# Side-chain swaps in a minibinder against a DinB family protein

The target was a DinB family protein: MNHPQSAKATDLPEGRLAIDWERTDGVVVYSLTAHALAAMDRHKWIESQKAGQDLGDAVVSDWLERFWKGWTRSKLMEHFYGWRCWGAFDEHDFGLLNRSSVEHHVHHDVLEQVATILAEGGENLDVINWALSTELPLDEILWLLDRIDINAKRHRLLTDHIRLFIERA

The starting binder was: MKNYTPSEREEVAARFLEKEDRKQPYYEQLDEVEDIAFSVALNPKKYSREERKEIYSDLLELAEILLELAQ

This is the structural model for those sequences.
């Protein structure tokens, strides 16, 4: 209801998703789309050199199939850590992991282990299996998984994924 | 910090996973949307450029609906 991203992309500031820009407080907001397109162009260049010819949409699809999930997971973790602000992600999630330690008193060991598992491509089940093998506070672990909400965050990028196909078509 | 027995820890963890599982049907449909988009992109002989763009536009609208339903 207060998050108008569901029905129309026009509810977002249009220019902010197309290019990197700087907020008035000095934080640089990186365009996920622009950087993904640049990564695809580098991959296309590399694969076209190997093939001796310009490869088209197949290289875009190859990059997306092979690298998109890992690449976006990496950028999402940068955002959660407060290292780089990516405009495609929720503004309120920028620095989430730092705030979890300071404001919500999540123990450092919990934070570090959960974040490491997720950054390496783990899923909620992987974190839960680890949690059941340790004495660390389960309440903090589950709270953190709920706040991160990795599956929802991953699937919310599907619209950017499809837009990349539109741009390269 | 709550003190759970090992059995209670397993039960609390299972309840968390059940809540996540309620969203799973929508996430599965979103995975299918993505698979269709890949299939269209990987078969350029099957679709004209204009047809691909129309299909991608329709998939985008569907994905936005599914994301809303998964909330």
């Amino acid at each position: 209801m207060n998050h108008p991203q569901s029905a129309k992309a026009t509810d977002l500031p249009e220019g902010r998703l197309a290019i990197d820009w700087e907020r008035t407080d000095g934080v640089v907001v990186y365009s996920l789309t622009a950087h993904a397109l640049a990564a695809m162009d580098r991959h296309k260049w590399i694969e076209s050199q190997k093939a001796g010819q310009d490869l088209g949409d197949a290289v875009v699809s190859d990059w997306l199939e092979r690298f998109w999930k890992g690449w976006t997971r990496s950028k999402l973790m940068e955002h959660f850590y407060g290292w780089r602000c990516w405009g495609a992600f929720d503004e309120h999630d920028f620095g989430l992991l730092n705030r979890s330690s300071v404001e919500h008193h999540v123990h450092h060991d919990v934070l570090e282990q959960v974040a490491t598992i997720l950054a390496e491509g783990g899923e909620n089940l992987d974190v839960i299996n680890w949690a059941l093998s340790t004495e660390l506070p389960l309440d903090e672990i589950l709270w953190l998984l709920d706040r991160i909400d990795i599956n929802a965050k991953r699937h919310r990028l599907l619209t950017d994924h499809i837009r990349l196909f539109i741009e390269r078509a | 910090m709550k003190n759970y027995t090992p059995s209670e820890r397993e039960e609390v963890a299972a309840r968390f996973l059940e809540k996540e599982d309620r969203k799973q049907p929508y996430y599965e449909q979103l995975d299918e949307v993505e698979d269709i988009a890949f299939s269209v992109a990987l078969n350029p002989k099957k679709y004209s450029r204009e047809e691909r763009k129309e299909i991608y536009s329709d998939l985008l609208e569907l994905a936005e609906i599914l994301l809303e339903l998964a909330q």

All structures and binding outcomes here were predicted by computation, and none was measured.

1. The first round applied E20->R + F38->L + L67->V to the starting design, the initial baseline. Binder E20 lay near the like-charged target D149, F38 rested against target L64, E65, H161 and F165, and L67 against target H155 and R156. The predicted call: worse. R20 formed a salt bridge with target D146, but L38 kept only target L64, and V67 merely grazed target H155. The packing lost by the smaller side chains probably outweighed the new charge pair.

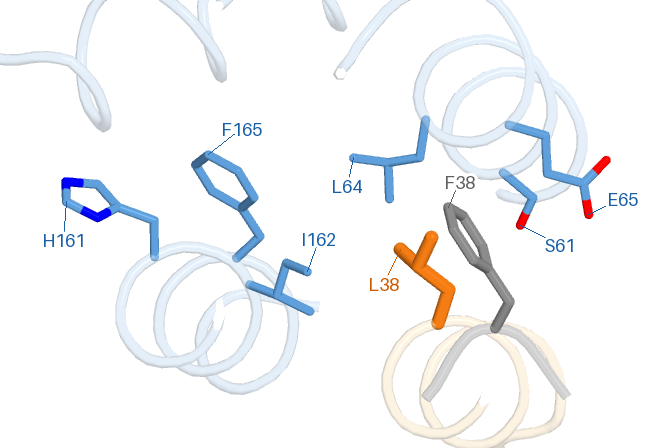
F38->L, with the old side chain gray, the new one orange, and target residues including L64, E65, H161 and F165 blue. In every panel, a dashed line is a polar contact in that particular model; the description keeps to bonds found in a majority of the models.

2. F16->M + F38->W changed two rings on the binder's first helix, of which F16 had covered target L142, L145 and D146. With these swaps, the binder was predicted to bind about as before, and the baseline stayed. M16 touched target I128 and L142, while W38 met target M40, L64, W68 and F165. A flexible hydrophobic chain at 16 and a larger ring at 38 appeared tolerable.

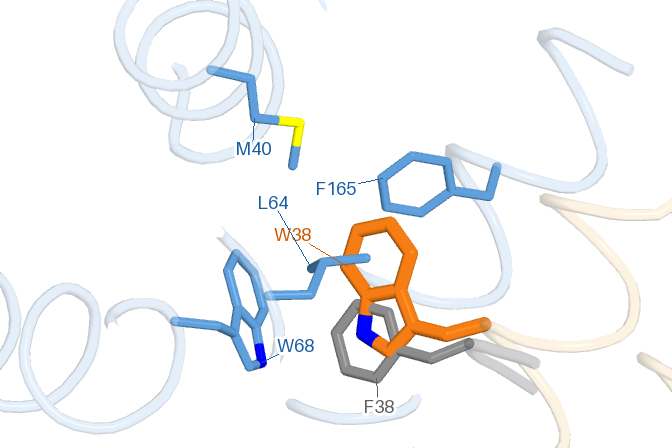
F38->W beside target M40, L64, W68 and F165, with the old binder laid onto the new pose.

3. Next came Y4->E + V12->T + L30->Y. Binder Y4 and V12 had touched target L138, Y4 also hydrogen-bonding to target D139, and L30 had lain against target H155 and L158. Probably, these swaps left modelled binding about as tight, and they were not kept. The pose shifted: E4 lost steady contact, T12 retained its partner, and Y30 added a hydrogen bond to the backbone of target R154. Gains and losses may have cancelled.

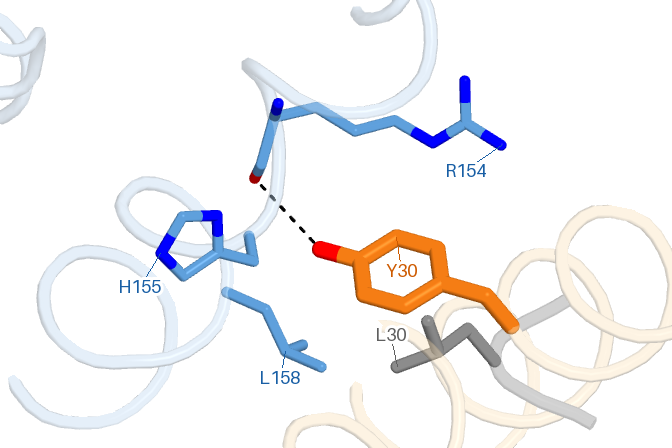
L30->Y beside target R154, H155 and L158.

4. Y56->L + A63->I altered the second helix, where Y56 had touched target F165 and I166, and A63 target L158. The computed call: no real difference, so the baseline stood. L56 met target I162 and I166, and I63 reached target L158, T159 and I162. Binder L30 and V33 both lost target L158, so the bulkier isoleucine may only have redistributed the packing.

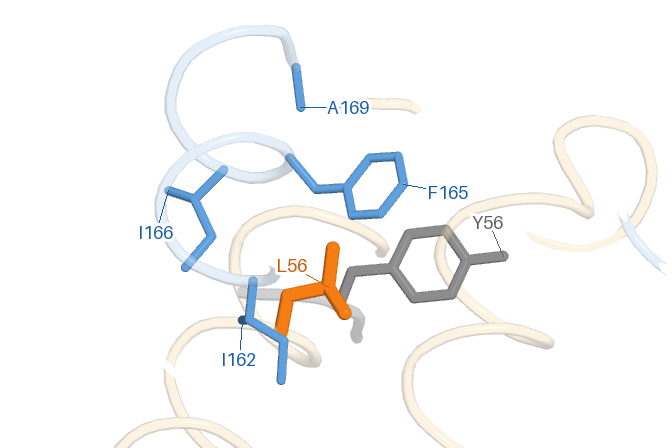
Y56->L beside target I162, F165, I166 and A169.

5. In K23->E + E64->A, binder K23 had only brushed target D149, whereas E64 had formed a salt bridge with target R163. The altered binder was expected to bind much as before and was set aside. Neither new residue held a steady contact, which suggested that the bridge was dispensable.

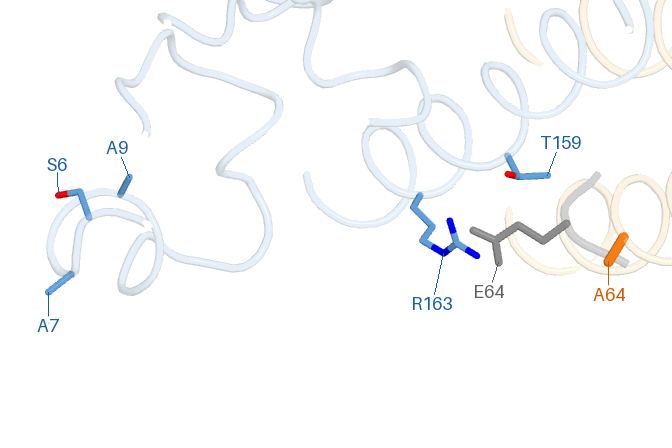
E64->A with target residues including T159 and R163.

6. E20->F + E68->A removed two binder acids, the first near target D149 and the second without a steady partner. Predicted binding stayed about as tight, and the baseline was unchanged. F20 settled against target N124 and L145, while binder K19 and K23 paired with target D146 and D149, respectively. These favorable-looking contacts did not explain the lack of gain.

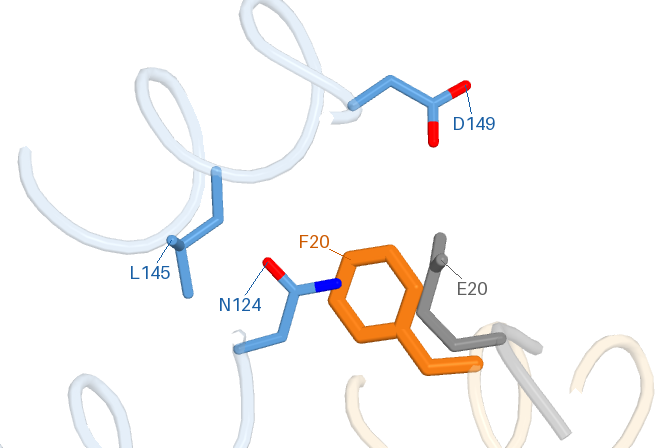
E20->F beside target N124, L145 and D149.

7. This round tried Y4->R + Q24->M + D35->H. Y4, in the binder's opening loop, had contacted target L138 and D139, while Q24 and D35, on the first helix, had no steady partners. The predicted call: better, and all three swaps entered the baseline. R4 formed a salt bridge with target D139, while M24 and H35 made no lasting contact. The charge pair was a plausible cause, but contacts also changed elsewhere, and no swap was tested alone.

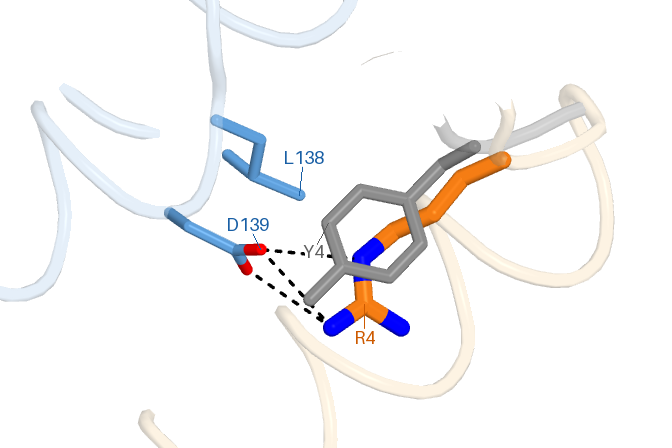
Y4->R beside target L138 and D139.

8. D31->L + E64->D followed. Binder D31 had formed salt bridges with target K69 and R154 and a hydrogen bond with target H155; E64 had paired with target R163. The binder was now predicted to bind less readily than the baseline. D64 preserved its bridge, but L31 only skimmed its neighbors. The likelier cost was putting a hydrocarbon where an acid had complemented a basic patch.

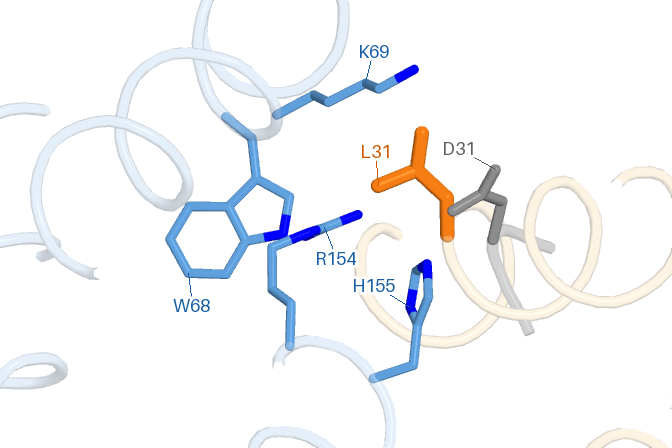
D31->L beside target W68, K69, R154 and H155.

9. L30->M + L67->G replaced two binder leucines that leaned on target H155, with L67 also reaching target R156. In the model, the pair left binding far less tight. M30 still touched target H155, whereas G67 held nothing steadily. Glycine was the stronger suspect, since it removes the side chain and tends to destabilize a helix.

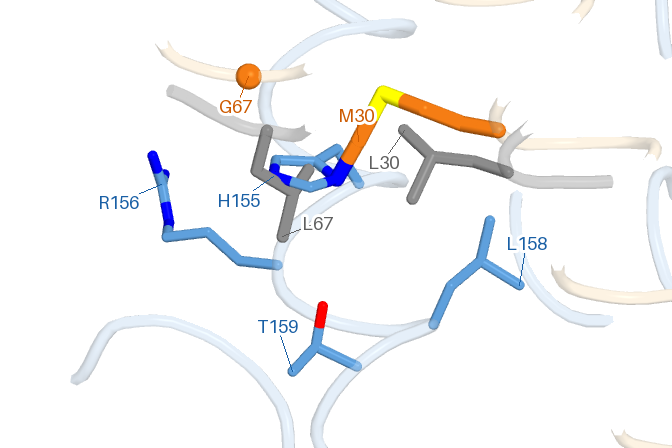
L30->M + L67->G beside target H155, R156, L158 and T159.

10. In L42->M + Y56->L, binder L42 had sat at the end of the first helix against target L37, M40 and V60, and Y56 against target F165 and I166. The computed call: better, and both swaps joined the baseline. M42 kept the same partners, neighboring N43 gained target V60, and L56 added target I162. Both new side chains may have fitted their hydrophobic patches more closely. Y56->L had brought no gain with a different companion in round 4, so it could not take sole credit.

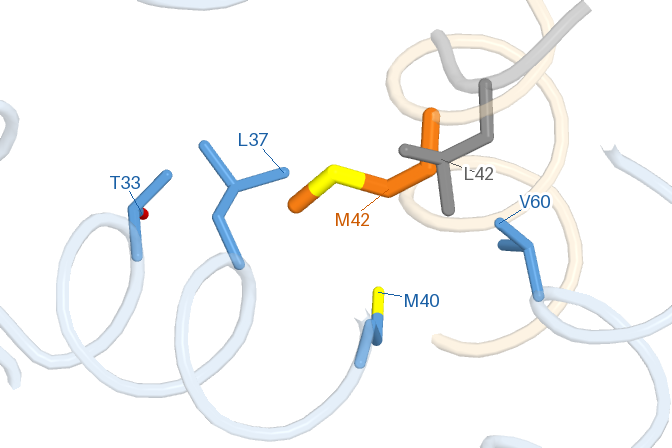
L42->M beside target T33, L37, M40 and V60.

11. F16->I + L67->Q came next. Binder F16 had spanned target N124, I128, L142, L145 and D146, and L67 had touched target H155. This variant was predicted to bind far less readily. No reliable pose emerged, so its contacts could not be read. A smaller, beta-branched residue at 16 and a polar one at 67 may have weakened two separate anchors.

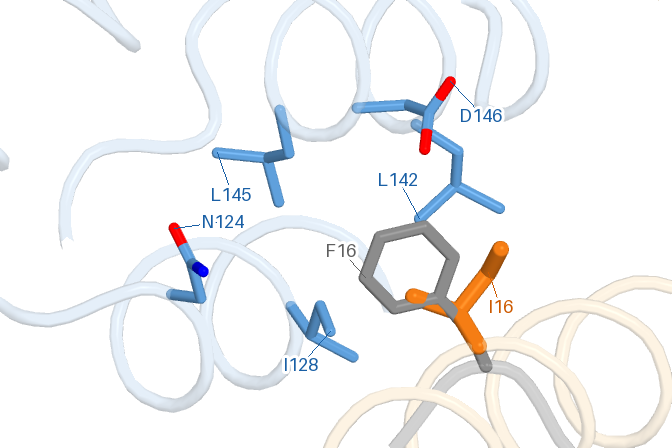
F16->I with target N124, I128, L142, L145 and D146.

12. L30->K + F38->R put positive charges where binder L30 had met target H155 and F38 had met target L64, W68, H161 and F165. Probably, the swaps left the binder with far weaker modelled binding. It could not be placed on the target with confidence. Burying a charge among the largely nonpolar neighbors of position 38 would be costly, although K30 may also have contributed.

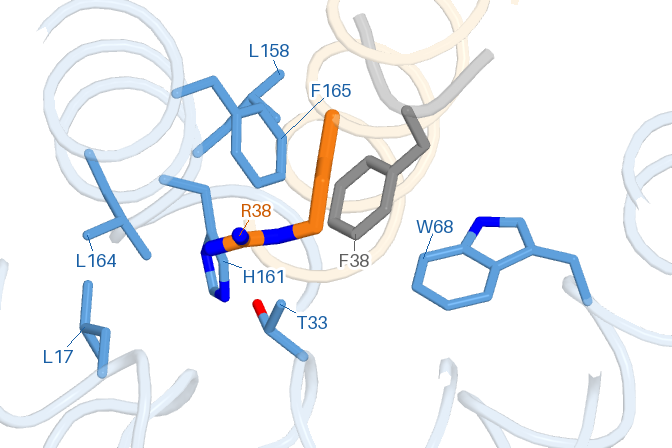
F38->R laid onto the earlier design's pose, with target residues including W68, H161 and F165.

13. V33->M + L56->Y changed a valine that touched target L158 and a leucine that touched target I162, F165 and I166. The predicted call: worse. M33 found no steady partner, and both Y56 and binder A37 lost target I162. This was consistent with leucine suiting position 56, though the loss at 33 could also have accounted for it.

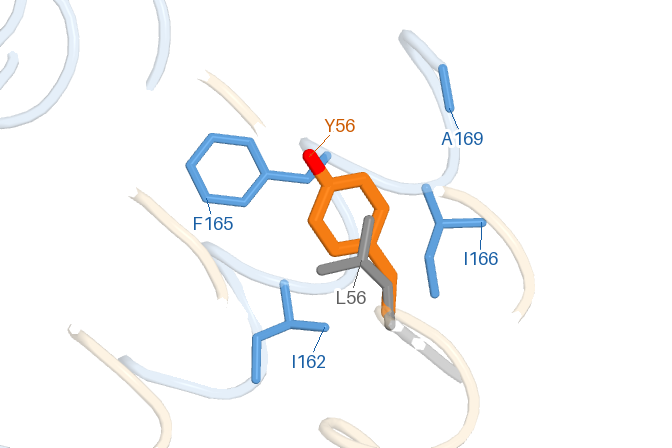
L56->Y beside target I162, F165, I166 and A169.

14. In F16->V + K53->W + L59->A, binder F16 had covered the patch around target L142, K53 had touched target A169, and L59 had grazed target I162. The resulting binder was expected to bind far less readily. V16 reached only target I128 and L142, W53 made glancing contacts, and A59 made no steady ones. With rounds 2 and 11, this suggested that position 16 needed the reach of phenylalanine or methionine.

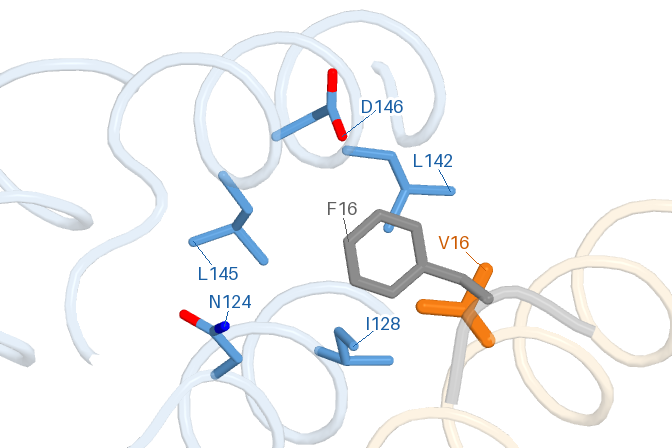
F16->V beside target N124, I128, L142, L145 and D146.

15. M42->H + S57->N + L60->F followed. Binder M42 had lain against target L37, M40 and V60, S57 had brushed target I166, and L60 had contacted target T159, I162, R163 and I166. Computed binding became far less tight. H42 left its patch, N57 remained marginal, F60 lost target I166, and binder E64 lost its salt bridge. A polar ring probably suited the patch at 42 poorly, and F60 may have crowded its site.

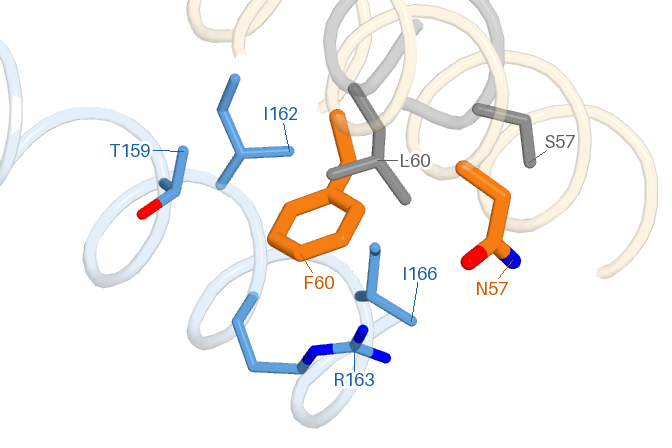
S57->N + L60->F beside target T159, I162, R163 and I166.

16. In Y27->Q + F38->L + K45->H, binder Y27 had rested on target N151 and A152, F38 had occupied its aromatic pocket, and loop residue K45 had skimmed target D57. The modelled call: worse. Q27 moved to target H155, and H45 hydrogen-bonded to target D57. L38 kept target L64, W68 and F165 but exchanged target H161 for I162. Losing either aromatic ring could have been responsible.

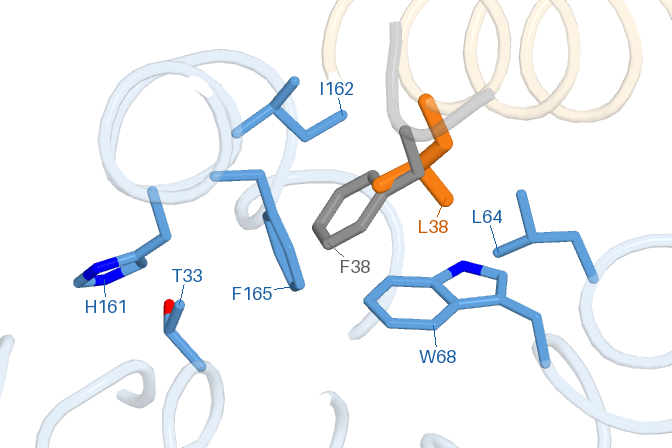
F38->L with target residues including L64, W68, H161, I162 and F165.

17. V33->W + M42->W + E64->S replaced the binder's contacts with target L158, the patch around target M40, and target R163, respectively. The binder was then predicted to bind far less readily. W33 touched target I162, W42 lost target L37 while spreading onto target A36, L64 and W68, and S64 had no steady partner. Because removing that salt bridge had been tolerated in round 5, the bulky tryptophans were the likelier cause.

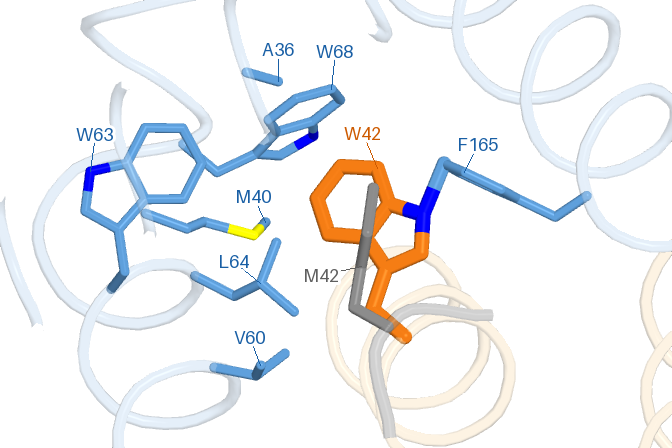
M42->W with target residues including A36, M40, V60, L64 and W68.

18. In R4->H + F38->M + L56->M, binder R4 had paired with target D139, while F38 and L56 had both bordered target F165. These swaps left predicted binding far less tight. H4 made a hydrogen bond in place of the salt bridge, M38 lost target W68 and H161, and M56 kept the leucine's partners. The missing ring and charge pair seemed the most plausible costs.

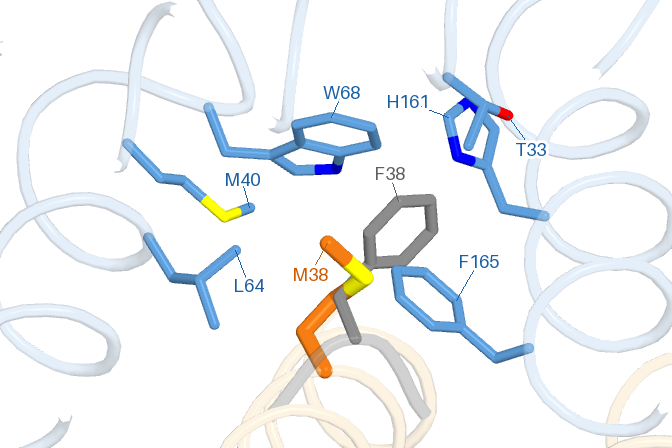
F38->M with target residues including L64, W68, H161 and F165.

19. E34->Q + L56->A changed both helices. Binder E34 had hydrogen-bonded to target W68, touched target L158 and formed a salt bridge with target R154; L56 had covered target I162, F165 and I166. The predicted call: worse. Q34 turned to hydrogen-bond with target H155 and T159, and A56 retained only target I166. The new bonds apparently did not repay the lost charge pair and hydrophobic surface.

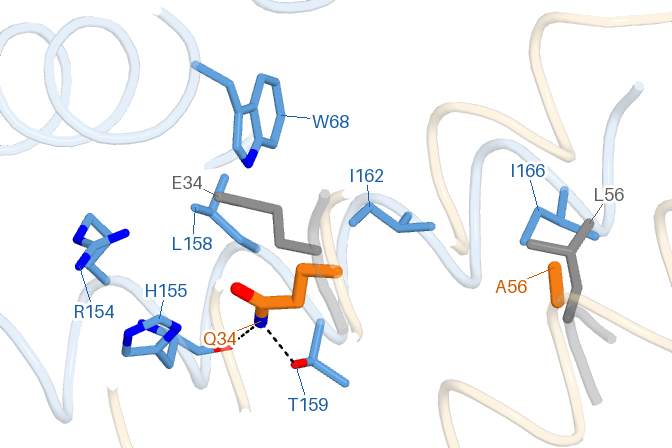
E34->Q + L56->A with target residues including W68, R154, H155, T159, I162 and I166.

The best design overall was the baseline from round 10, carrying Y4->R + Q24->M + D35->H + L42->M + Y56->L. It was predicted to bind far better than the start, with a confidently modelled interface.

Its sequence was: MKNRTPSEREEVAARFLEKEDRKMPYYEQLDEVEHIAFSVAMNPKKYSREERKEILSDLLELAEILLELAQ

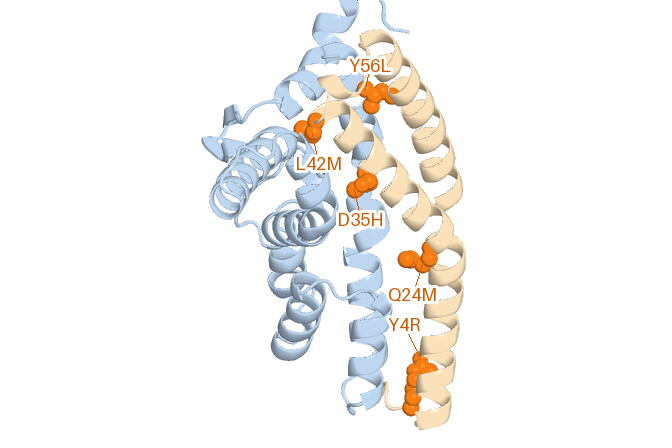
The whole final complex, with the target pale blue, the binder pale orange, and side chains that differ from the start as orange spheres.

The predictions favored hydrophobic anchors on both binder helices, although every round combined swaps, so each preference remained an inference. Binder position 38 favored an aromatic ring against target L64, W68, H161 and F165. Position 16 suited phenylalanine or methionine near target I128 and L142, and position 42 suited methionine against target L37, M40 and V60. Leucines served at 56 and 60, along target I162 and I166, and at 67, beside target H155.

Around these anchors, the predictions favored complementary charges: arginine at binder position 4 facing target D139, and acids at 31 and 34 facing target K69 and R154. The salt bridge from binder E64 appeared optional. Designs fared worse in the predictions when they carried beta-branched residues at 16, nonaromatic residues at 38, larger residues at 33, histidine or tryptophan at 42, uncharged residues at 31 or 34, or a smaller or polar residue at 67.